Designing a small helical binder for MliC

A protein surface made of loops and short strands, with oily side chains set among charged and polar ones, poses a chemical problem. A binder must shield the oily patches from water without leaving polar groups buried and unpaired. Here that surface belongs to MliC, a membrane-bound inhibitor of c-type lysozyme from Flavobacteriaceae. The structures and binding effects below may be plausible, but all are computed and none has been measured.

Target sequence: MRIVSFILFVGLLHSCCTTKEKMTNDFTSGTIVHSTDENDCAYTIKVSNTENVLYLDPINLENMYMKDGLKVQFQYKSLKMKNRCNKANPISLTKMTKE

Starting binder, 82 residues: QELELPAAAEDPEEALREFANKAAEIMKRIRSKREFRRFMERQIRILRRFARRNAGNPEVAESVKLYEAYFRNEYAQRFPNQ

Each step mutates the baseline, the best binder so far. At first this is the starting design, which the calculation cannot place reliably on MliC.

Step 1, E62→H in the binder's helix 3, leaves predicted affinity about the same. An acid gives way to a mostly neutral ring, but neither version has a dependable pose from which to read contacts. E62 stays.

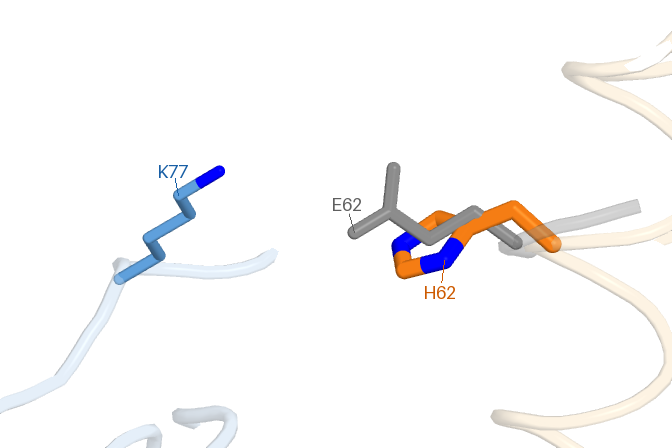
E62→H near target K77, with the old side chain gray, the new one orange and target residues blue. Dashes in these pictures mark polar contacts in a single prediction; the text counts only contacts that most of the models share.

Step 2 pairs N73→V with E74→L and is predicted to diminish binding. Neighboring polar residues in helix 3 become hydrophobic, and the binder still has no settled position. The loss cannot be assigned to either mutation, and both are dropped.

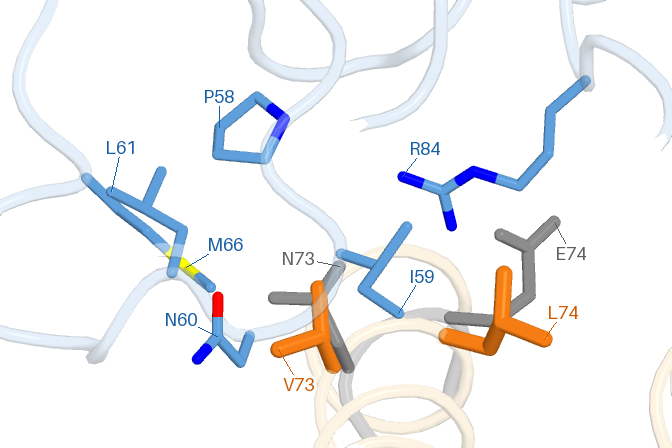
N73→V and E74→L, with target residues including I59, L61 and R84.

In step 3, E41→R makes little difference to the calculation. Reversing this charge in helix 2 leaves the placement as uncertain as before, so the baseline stands.

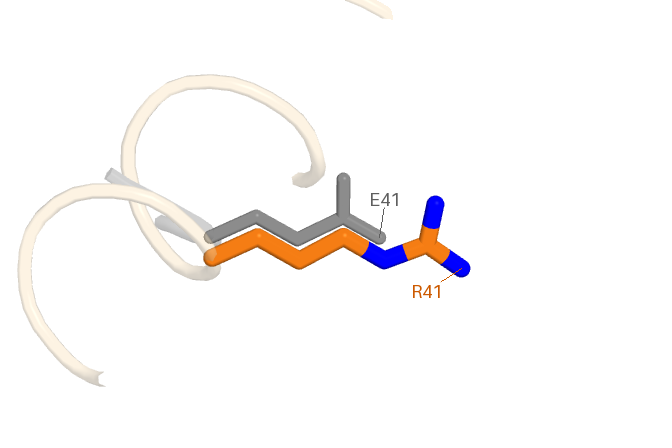
E41→R, with no target residue close enough to draw.

Predicted binding is about level after step 4, N21→W. Tryptophan offers a broad surface on helix 1, but no reliable complex emerges, and N21 is retained.

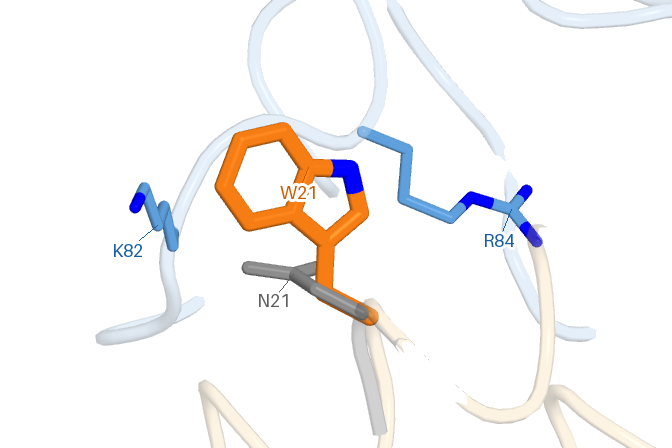
N21→W near target K82 and R84, with the old binder laid onto the new pose.

Step 5, Y67→M, is disfavored by the calculation. A flexible chain replaces an aromatic ring in helix 3, but with both poses uncertain, contacts cannot explain the result. Y67 stays.

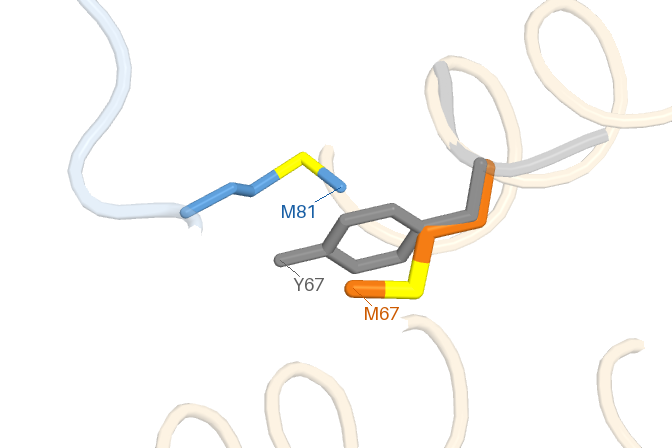
Y67→M near target M81.

Step 6, Q77→L, is predicted to boost binding. The binder now has a credible pose, with L77 of helix 3 resting against the target's A42, Y43 and M66. Leucine probably suits this nonpolar patch because it can be buried without the cost of stripping water from an amide. This design becomes the baseline.

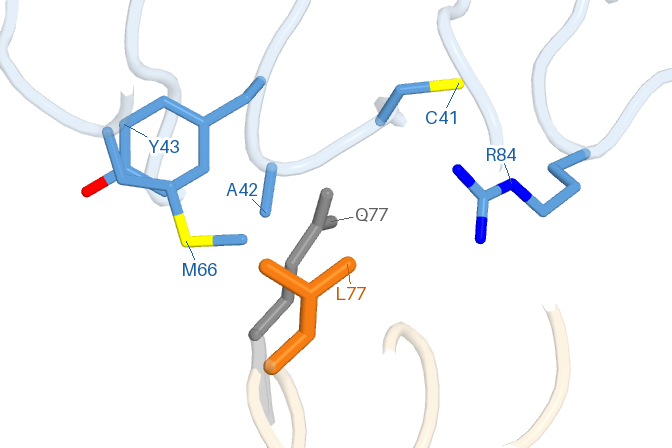
Q77→L, with target residues including A42, Y43 and M66.

With N73→L, step 7 brings a large predicted loss. In the baseline, N73 lies against target I59 and hydrogen-bonds to R84 and the backbone of L61. Leucine is similar in size but cannot make those bonds, which may be why the pose becomes unreliable. N73 is kept.

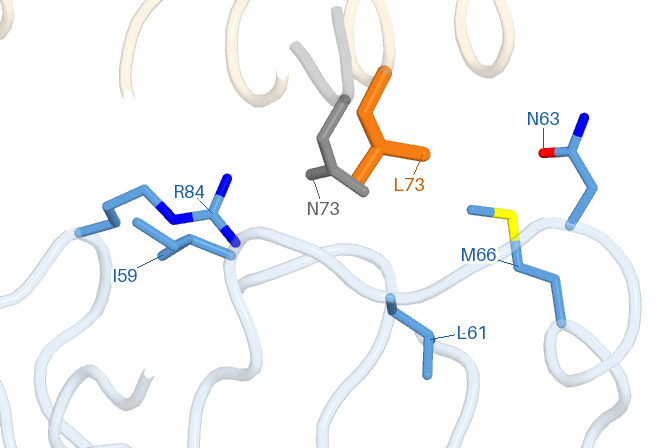
N73→L, with target residues including I59, L61 and R84.

Step 8 combines N73→K and L77→G, and is predicted to bind much worse. Lysine puts a positive charge where the amide met target R84, while glycine removes the side chain that covered A42, Y43 and M66 and tends to weaken helices. Either could account for the loss of a defined pose. Neither is carried forward.

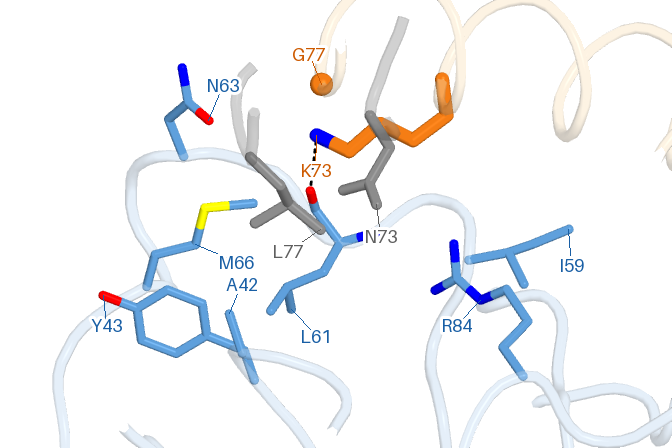
N73→K and L77→G, with target residues including Y43, L61, M66 and R84.

Predicted affinity is far lower after step 9, A20→N. The alanine in helix 1 only grazes target M81, yet the variant cannot be placed reliably. So light a contact explains little, though a larger, polar residue may fit poorly here or destabilize the helix. A20 remains.

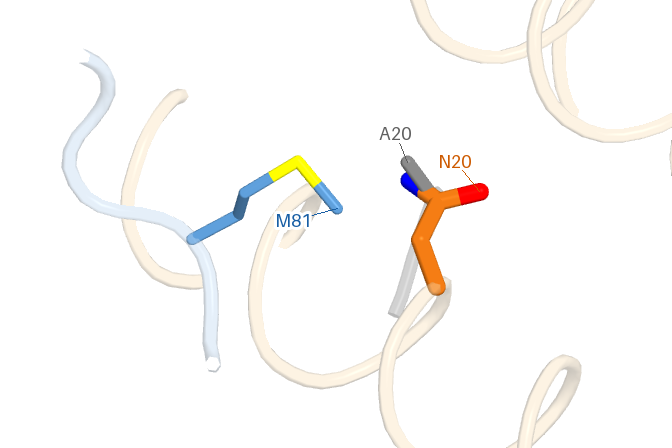
A20→N near target M81.

The calculation strongly disfavors step 10, E74→I. The binder's E74 forms a salt bridge with target R84, and isoleucine offers that arginine neither a charge nor a hydrogen bond. This plausibly explains why the pose is no longer dependable, and the mutation is discarded.

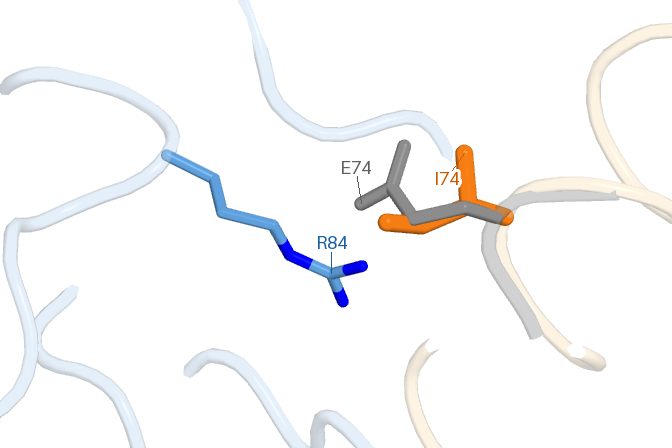
E74→I near target R84, with the variant laid onto the earlier design's pose.

Step 11, L77→F, is predicted to diminish binding sharply. Phenylalanine is also hydrophobic, yet leucine's fit against target A42, Y43 and M66 gives way to an uncertain placement. The patch seems to select for shape too, and a rigid ring may be too bulky. L77 stays.

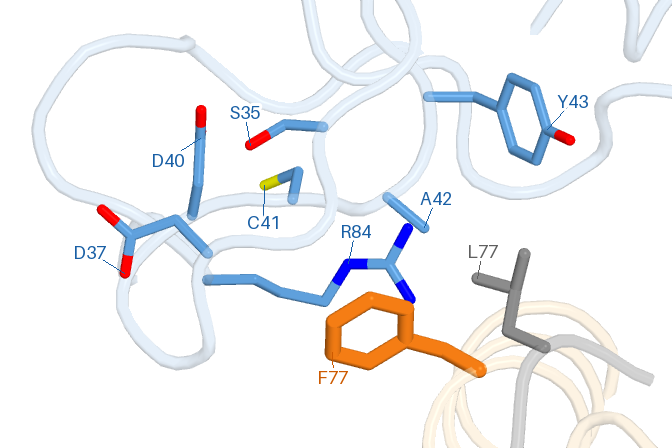
L77→F, with target residues including A42, Y43 and R84.

Step 12, A24→Y, yields a large predicted gain. Alanine makes no lasting contact from this spot in helix 1, whereas tyrosine reaches target R84 and lies against it. Aromatic rings often pair well with arginine's flat, charged end, a likely source of the gain. Elsewhere, binder Y67 leaves target M81, and N73 exchanges its packing on I59 and its bond to R84 for a hydrogen bond to the I59 backbone. Y24 joins the baseline.

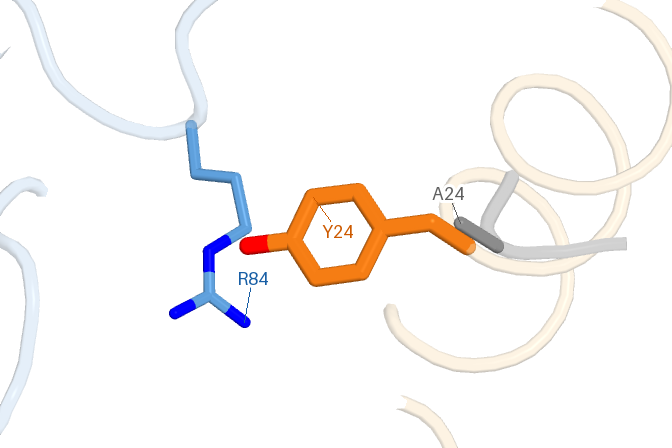
A24→Y near target R84.

The binder is predicted to bind better with Y70→F, step 13. Both rings pack from helix 3 against target I59, M81 and R84, so the contacts alone do not explain the gain. The tyrosine hydroxyl shows no hydrogen bond to the target, and removing it may avoid burying an unpaired polar group. F70 is adopted.

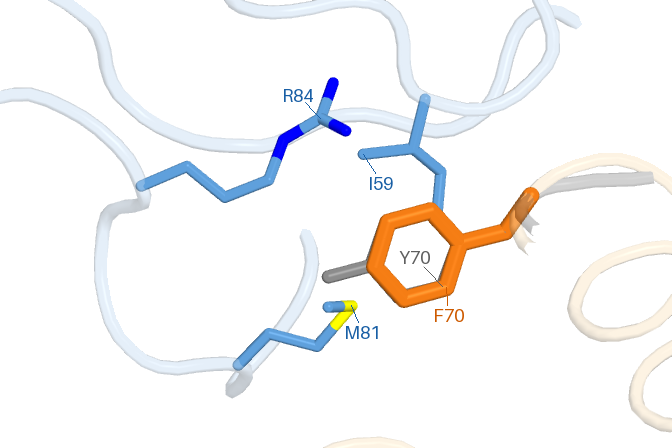
Y70→F among target I59, M81 and R84.

For step 14, L66→F with F70→E, predicted affinity is much lower. Binder L66 had nestled against target I59, N60, L79 and S92, and F70 against I59, M81 and R84, but the variant has no trustworthy pose. Crowding at 66 and a charge among oily residues at 70 are both possible causes, and this step cannot separate them. The baseline is unchanged.

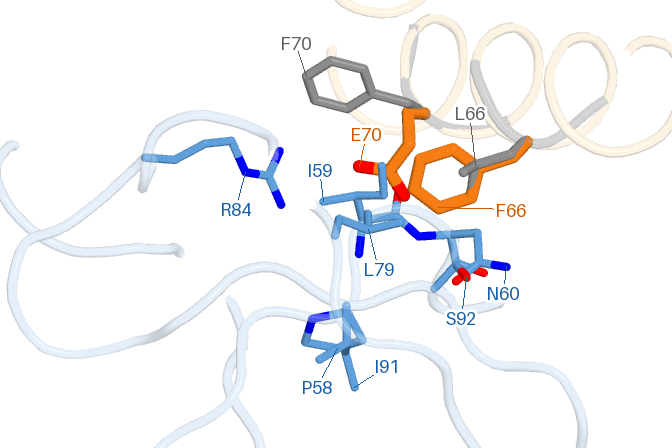
L66→F and F70→E, with target residues including I59, N60, L79 and R84 and the variant laid onto the earlier design's pose.

Step 15 makes R17→I and E74→N together and is favored by the calculation. In helix 1, R17 touched target K80 and M81, while I17 touches only M81, which may spare a repulsion from the lysine. N74 holds target R84 by a hydrogen bond in place of the salt bridge. Binder N21 now packs against target K82 and bonds to its backbone, N73 returns to packing on I59 instead of bonding to its backbone, and L77 loses touch with A42. Both mutations enter the baseline, though neither can be credited alone.

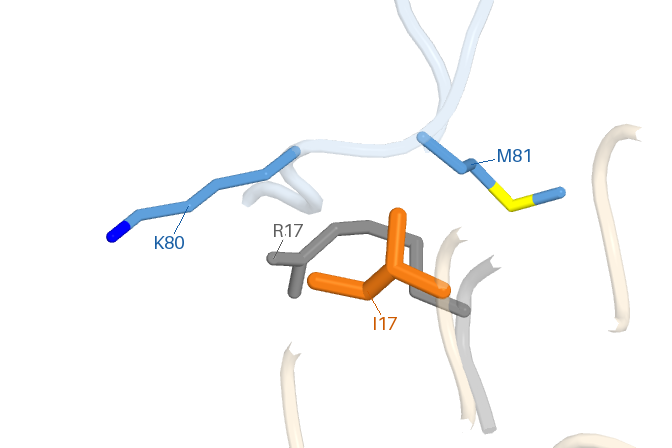
R17→I near target K80 and M81.

Step 16, N74→D, gives a large predicted loss. An acid might seem a natural partner for target R84, but D74 makes no sustained contact where N74 had a hydrogen bond. The binder also loses A69's packing on target N60 and a bond from N73 to R84, which had reappeared in the baseline. Aspartate may be too short to bridge as glutamate did, and costlier to shield from water than asparagine. N74 is kept.

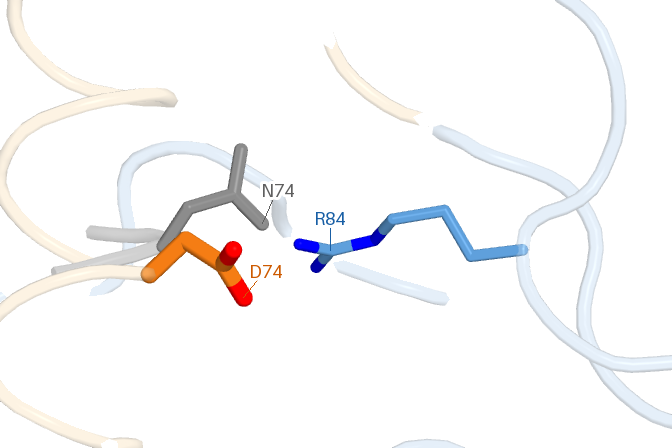
N74→D near target R84.

The best design overall is the one from step 15, carrying R17→I, A24→Y, Y70→F, E74→N and Q77→L. Its modelled interface is well defined, and it is predicted to bind far better than the start.

Final binder: QELELPAAAEDPEEALIEFANKAYEIMKRIRSKREFRRFMERQIRILRRFARRNAGNPEVAESVKLYEAFFRNNYALRFPNQ

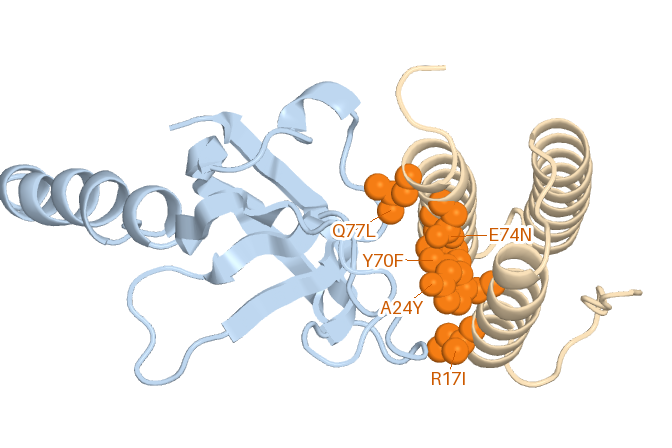
The final complex, with the target pale blue, the binder pale orange and side chains that differ from the start as orange spheres.

The predictions favor a binder whose helix 3 lays well-fitted hydrophobic side chains along MliC: leucine at 66 against target I59 and L79, phenylalanine at 70 against I59, M81 and R84, and leucine at 77 against Y43 and M66. Among these, asparagine at 73 hydrogen-bonds to R84 and the L61 backbone. Position 74 appears to need a polar group able to engage R84, as asparagine and glutamate do. Binder A69 also touches target N60, and E62 forms a salt bridge with K77, although that bridge's value is unestablished.

From helix 1, the predictions strongly favor tyrosine at 24 against target R84, the residue on which both helices converge. In the best design, I17 meets target M81 and N21 meets K82, while position 20 stays small.

The calculation argues against leucine at 73, isoleucine or aspartate at 74, phenylalanine or glutamine at 77, asparagine at 20 and a ring hydroxyl at 70. Extra hydrophobic surface or a complementary charge appears to help only where the side chain also has the shape and reach to meet its partner.